# Editing a minibinder against a Halanaerobiaceae CRM domain-containing protein

Target sequence: MLNGKNRSYLRGKANKLNPVIHVGKEGITDAVIDQLDQALEDHELLKVRILESVGRSTRSSAEELATATAAEVVQVIGGIAVLFRQRDEDSEYKLKK

Starting binder: MEEVDKLIEEIRELYRELLNLIRKAKRKGNGSAKKFEELRKWFRFILRELIRSKRNGEFSDEYDEIIKVIIKFLEKKIKKLAKQ

In silico complex, binder last:
Amino acid sequence: MLNGKNRSYLRGKANKLNPVIHVGKEGITDAVIDQLDQALEDHELLKVRILESVGRSTRSSAEELATATAAEVVQVIGGIAVLFRQRDEDSEYKLKK
Amino acid sequence: MEEVDKLIEEIRELYRELLNLIRKAKRKGNGSAKKFEELRKWFRFILRELIRSKRNGEFSDEYDEIIKVIIKFLEKKIKKLAKQ
Repeated sequence: MLNGKNRSYLRGKANKLNPVIHVGKEGITDAVIDQLDQALEDHELLKVRILESVGRSTRSSAEELATATAAEVVQVIGGIAVLFRQRDEDSEYKLKK
Repeated sequence: MEEVDKLIEEIRELYRELLNLIRKAKRKGNGSAKKFEELRKWFRFILRELIRSKRNGEFSDEYDEIIKVIIKFLEKKIKKLAKQ
């Protein structure tokens, strides 16, 4: 679970990132989750662009993606979700507590 | 339901432990990676099924008990793999 300080820290770190995962009209598929899982392992902190679709909010989609990959949702703005999953070694991020 | 959320978080914590074991196995270059990757797919399947059930409101005491049995099974598998 991310506390408020760590969430704010990660939002700052994410500010200049470009999305590396795109969820299209087909929604959340096994292929997208596989891509996301690997991207989280490579980058730890990343942006996902989620194409809006009928009946599904960006936050709901972001939460599904995060749950399926054991990641945390840092932020959701418009069609962009910021996700985080820290490696236990060689992490690029220093969380408090 | 709050109990379902706790069960999902337990599975997510175990998944993070599995990822740690996968990282260690890859650094050693040993042959355990196939067993780890198969278990990884099971975790993702279970998490996706739980997300669907939560969204549909499909829970009961029997369902919660089944999930607890699955958690114990996954925990045992991780502990066994961690000993290698």

All structures and outcomes here are computed rather than measured, so experiments might show different effects on binding.

## R12Y/N20K

Q: The starting binder is the first template, the best design so far. Its Arg12 pairs with target Glu72 and hydrogen-bonds to the Ala66 and Ala71 backbone, while its Asn20 touches target Asp88. What do tyrosine and lysine do here?

A: They bring a large predicted loss, and the binder cannot be placed reliably. Tyrosine may be too bulky, but either edit could be responsible.

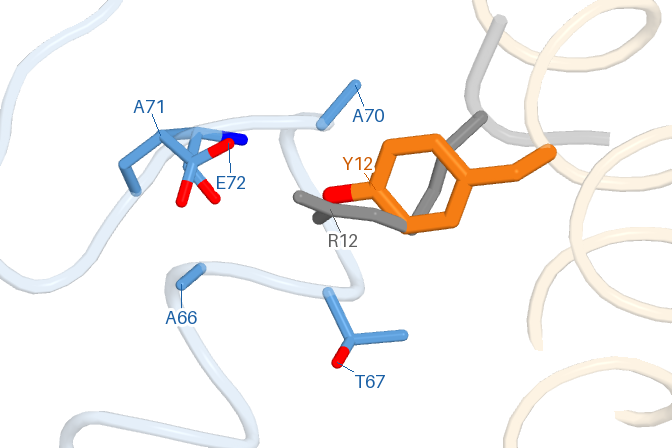
R12Y near target Ala66, Ala71 and Glu72, with the old side chain gray, the new one orange and target residues blue. Here and below, any dashes link polar atoms that lie close in one sampled model; the text follows the consensus of the predictions, so the two can differ.

## N20Y/R40E

Q: Binder Asn20 touches target Asp88, and binder Arg40, on helix 2, pairs with target Asp37 close to Arg85. How do tyrosine and glutamate fare?

A: Predicted binding is greatly reduced, with no dependable pose. Glu40 would face a like charge in target Asp37, although enlarging binder position 20 may also hurt.

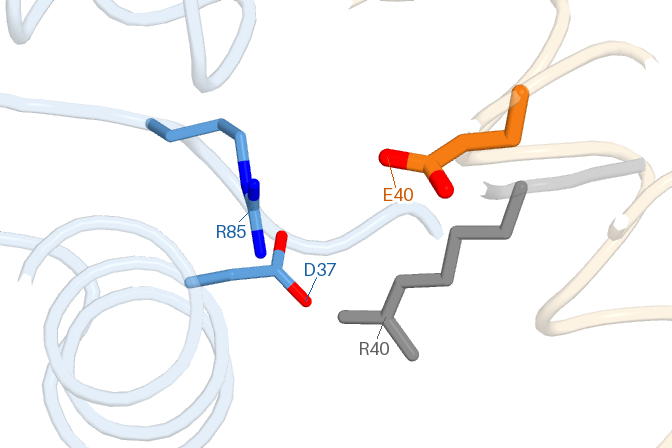
R40E with target Asp37 and Arg85.

## R12V/R40K

Q: What if binder Arg12, which reaches target Glu72, becomes valine, and binder Arg40, paired with target Asp37, becomes lysine?

A: Predicted affinity is higher, and this becomes the template. Val12 nestles against target Ala70, Lys40 keeps the Asp37 salt bridge, and binder Arg16 takes over target Glu72. Binder Arg27 also gains target Asp88. A compact nonpolar group may suit Ala70 while a neighbor handles the charge, though neither edit is tested alone.

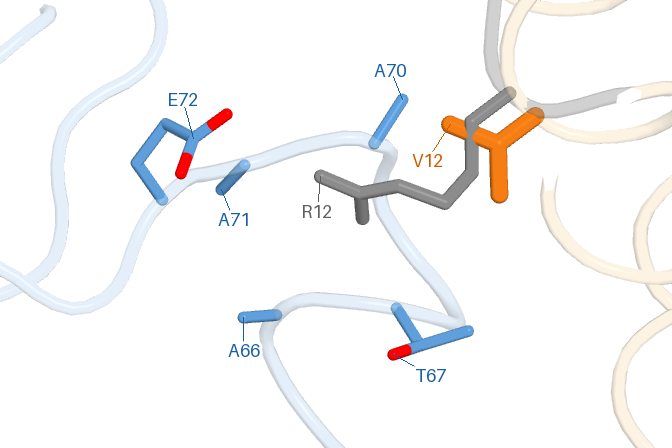
R12V near target Ala70 and Glu72.

## L19E/R27L

Q: On binder helix 1, Leu19 rests against target Arg85, and Arg27 pairs with target Asp88 and Glu89. What follows from glutamate and leucine?

A: The predicted effect is strongly negative, and the pose is uncertain. Leucine cannot form salt bridges with that acidic loop, and Glu19 probably brings an unwelcome charge near target Asp37.

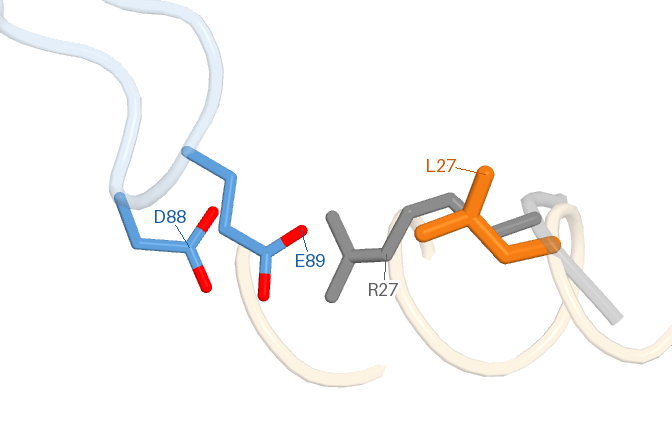
R27L overlaid on the template's pose, beside target Asp88 and Glu89.

## Y15T/R23H

Q: Binder Tyr15 hydrogen-bonds to target Asp37 and touches Thr69, while binder Arg23 bridges target Glu41 and Asp88. Can threonine and histidine stand in?

A: The result is a large predicted loss. Thr15 touches target Ala70 instead, and His23 hydrogen-bonds to target Glu41 without either salt bridge. Binder Arg16 also loses target Glu72. The shorter side chains seem unable to span the same distances.

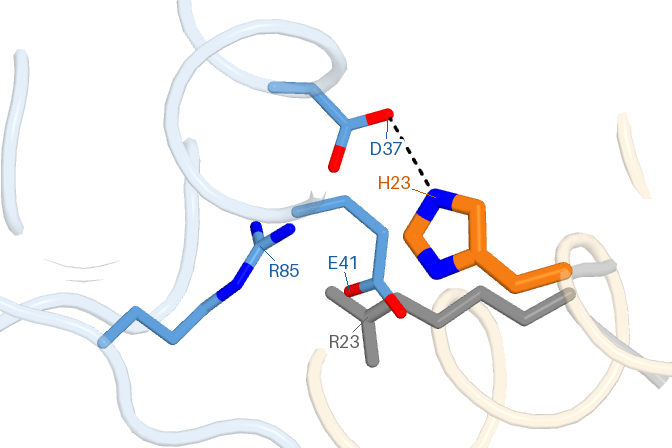
R23H with target Asp37, Glu41 and Arg85, the old binder overlaid on the new pose.

## R23I/R48D

Q: Binder Arg23 pairs with target Glu41 and Asp88. Binder Arg48 pairs with target Asp30 and hydrogen-bonds to the Ile28 backbone. What about isoleucine and aspartate?

A: Predicted affinity is far lower, and no trustworthy complex emerges. Ile23 offers the target's acids no charge, and Asp48 would likely repel target Asp30.

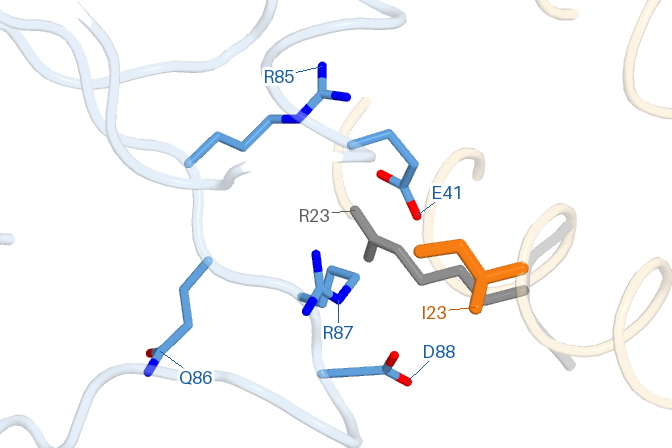
R23I overlaid on the template's pose, near target Glu41, Arg87 and Asp88.

## R23Y/R44K

Q: Binder Arg23 engages target Glu41 and Asp88, and binder Arg44 pairs with target Asp34 and Asp37. What happens with tyrosine and lysine?

A: Predicted binding is about unchanged, so the template stays. The binder sits differently, with Tyr23 against target Met1 and Asn3, and Lys44 pairing with target Asp37 beside Ala68 and Thr69. The new arrangement may compensate for lost contacts, so it says little about tyrosine in the original pose.

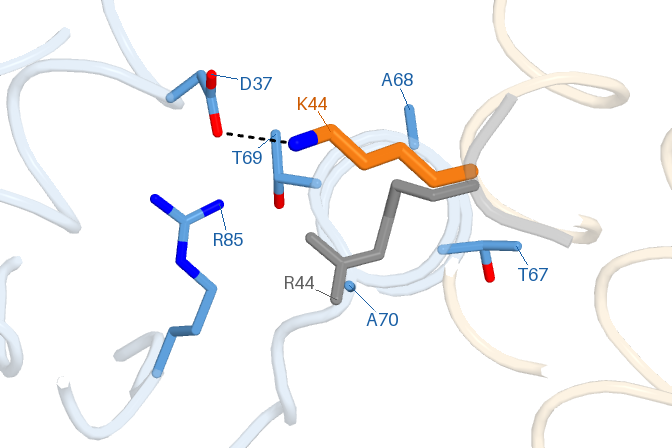
R44K near target Asp37, Ala68 and Thr69, the old binder overlaid on the new pose.

## R16E/W42E

Q: Binder Arg16 pairs with target Glu72 and hydrogen-bonds to the Ala70 backbone, whereas binder Trp42 has no consistent target contact. What if both become glutamate?

A: The predicted effect is negative. Glu16 only grazes target Ala70, and Glu42 stays out of the interface. Reversing the charge near target Glu72 is the likely cost, though losing tryptophan could also unsettle the binder's fold.

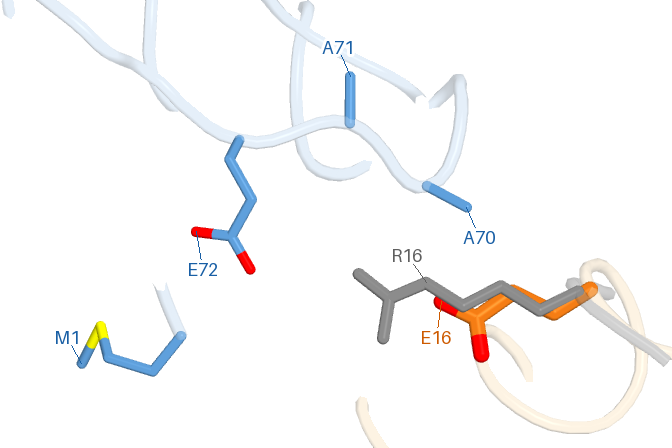
R16E near target Ala70 and Glu72.

## R23K/L47V

Q: Binder Arg23 bridges target Glu41 and Asp88, and binder Leu47 lies against target Ala68. How do the chemically similar lysine and valine compare?

A: Predicted binding is sharply reduced, leaving the placement in doubt. Lysine may not reach both acids as arginine's forked tip does, or valine may be too short for target Ala68.

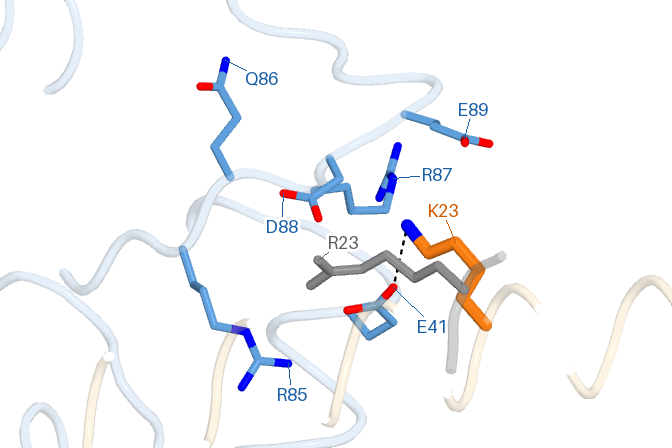
R23K near target Glu41, Arg87 and Asp88.

## I51T/R55K

Q: On binder helix 2, Ile51 covers target Glu64, Thr67 and Ala68, and Arg55 pairs with target Glu64 near Arg56. What do threonine and lysine change?

A: There is a predicted loss. Lys55 keeps the salt bridge, but Thr51 touches only target Glu64. This suggests that the smaller, polar threonine covers the target helix less well.

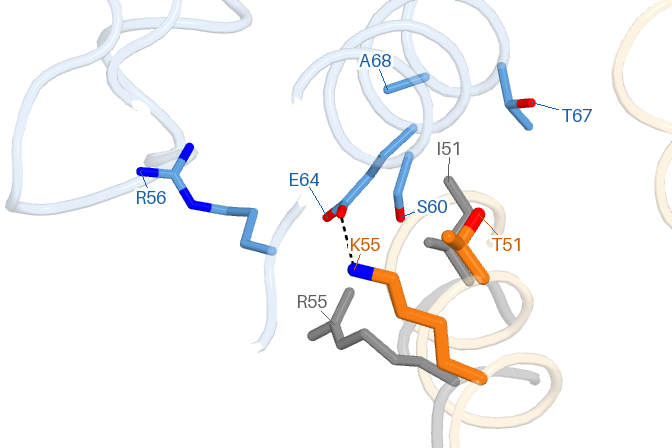
I51T/R55K near target Arg56, Glu64, Thr67 and Ala68.

## I8A/Y15L

Q: Binder Ile8 just brushes target Thr67, and binder Tyr15 hydrogen-bonds to target Asp37. How do alanine and leucine perform?

A: Predicted affinity is much lower, without a reliable pose. Leucine has no hydroxyl to offer target Asp37, and Ala8 might also loosen the binder's own packing.

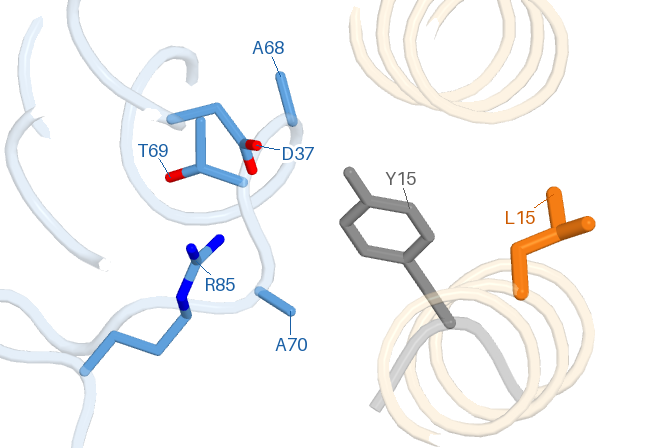
Y15L overlaid on the template's pose, near target Asp37 and Thr69.

## R44M/R48M

Q: Binder Arg44 pairs with target Asp34 and Asp37, binder Arg48 pairs with target Asp30, and both touch target Ile33. What if both become methionine?

A: The predicted effect is roughly neutral, and the template is kept. Met44 lies along target Ile33, Asp34 and Asp37, while Met48 meets target Ile28, Ile33 and Ala68. Nonpolar contact from these long, flexible side chains apparently offsets the lost salt bridges.

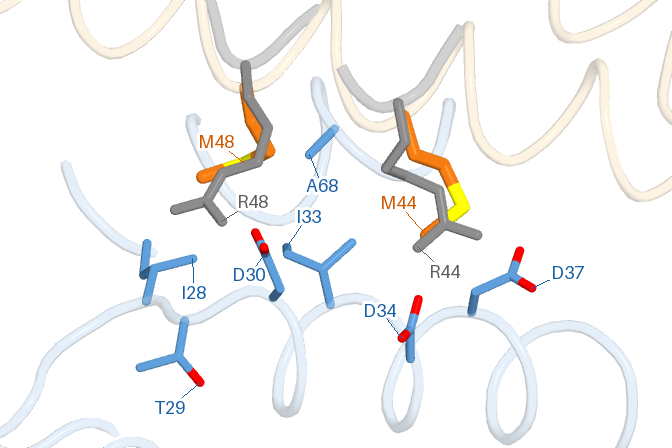
R44M/R48M near target Ile28, Asp30, Ile33, Asp34 and Asp37.

## R23E/R55T

Q: Binder Arg23 pairs with target Glu41 and Asp88, and binder Arg55 with target Glu64. What comes of glutamate and threonine?

A: A large predicted loss follows, and the complex is poorly defined. Glu23 would probably be repelled by the target's acids, and Thr55 cannot form the salt bridge to target Glu64.

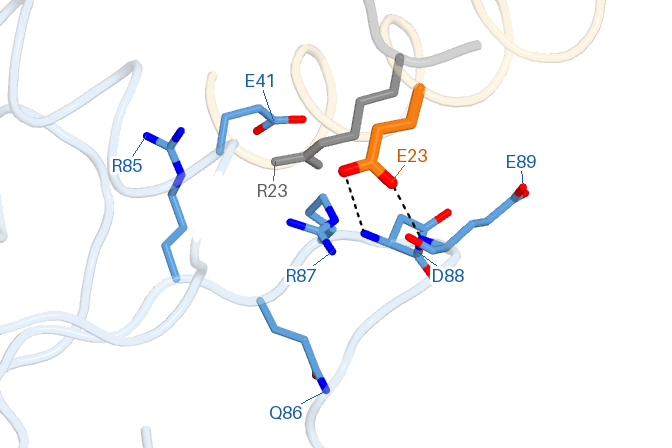
R23E near target Glu41, Arg85 and Asp88.

## Y15R/I51R

Q: Binder Tyr15 contacts target Asp37 and Thr69, and binder Ile51 lies on target Glu64, Thr67 and Ala68. How does arginine do at both positions?

A: Predicted binding is heavily reduced, with no convincing placement. Despite the nearby acids, these sites may need the close packing of a ring or branched side chain more than a charge.

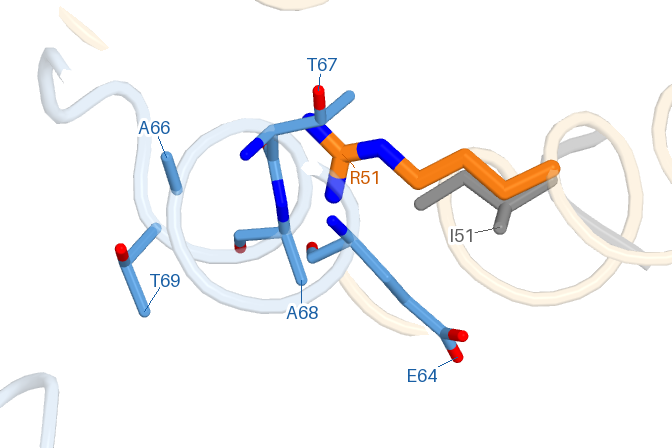
I51R overlaid on the template's pose, near target Glu64, Thr67 and Ala68.

## L47I/E65K

Q: Binder Leu47 touches target Ala68, while binder Glu65, on helix 3, makes no lasting target contact. What do isoleucine and lysine bring?

A: They bring a predicted gain, and this design becomes the template. Ile47 meets target Thr67 as well as Ala68. Binder Arg48 gains a salt bridge to target Glu64, although binder Arg27 loses target Asp88. Isoleucine's branching may fit this helix better, but Lys65, still without contacts, could help through overall charge.

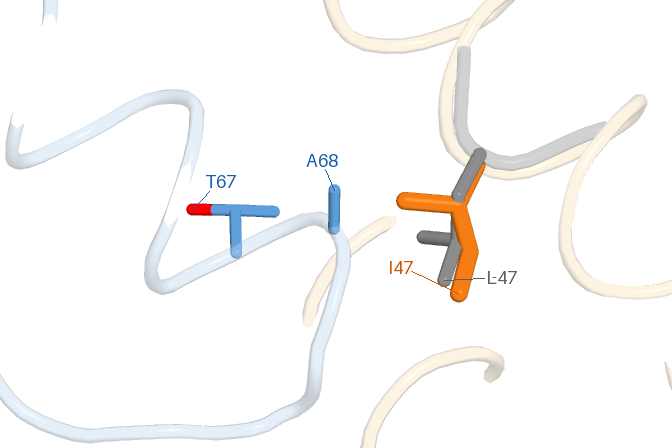
L47I with target Thr67 and Ala68.

## L7V/L19H

Q: Binder Leu7 has no regular target contact, and binder Leu19 leans on target Arg85. What is the effect of valine and histidine?

A: The predicted effect is strongly negative. Val7 remains out of contact, and His19 hydrogen-bonds to target Asp37 and Arg85, while binder Tyr15 loses its bond to Asp37. Histidine may displace a more valuable interaction, though Val7 could also affect the fold.

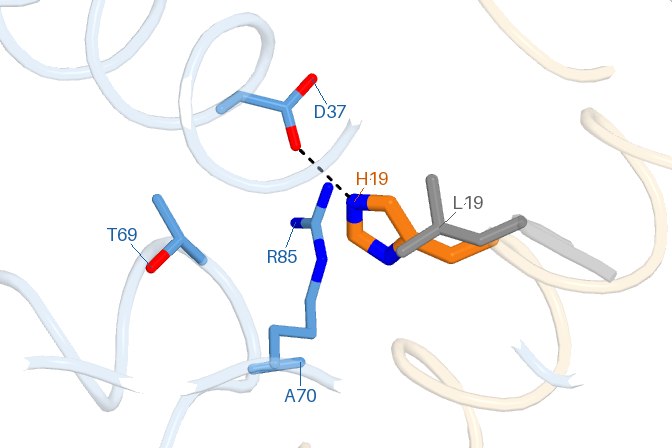
L19H near target Asp37 and Arg85.

## What this target wants

The best design carries R12V/R40K/L47I/E65K. Its modelled interface is confident, and its predicted binding is greatly improved over the start.

Final binder: MEEVDKLIEEIVELYRELLNLIRKAKRKGNGSAKKFEELKKWFRFIIRELIRSKRNGEFSDEYDKIIKVIIKFLEKKIKKLAKQ

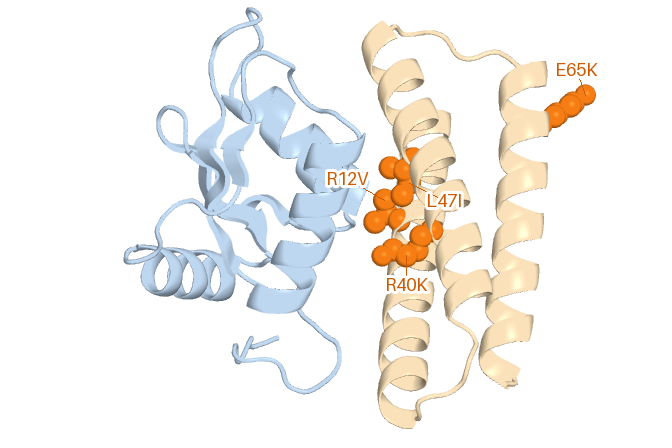
The final complex, with the target pale blue, the binder pale orange and side chains that differ from the start as orange spheres.

The predictions favor positive binder side chains facing the target's acids: Arg16 at Glu72, Arg23 at Glu41 and Asp88, Arg27 at Glu89, Lys40 at Asp37 and Arg55 at Glu64. Binder positions 44 and 48, over target Ile33, accept either a pair of arginines or a pair of methionines.

They also favor branched nonpolar binder residues: Val12 at target Ala70, Ile47 and Ile51 along the target helix bearing Thr67, and Leu19 at target Arg85. Binder Tyr15 appears worth keeping for its hydrogen bond to target Asp37.

Because the edits come in pairs, individual effects are inferred. With that limit, the predictions argue against acids at binder positions 16, 19, 23, 40 and 48, polar residues at 19 and 51, larger residues at 20, and replacing Tyr15.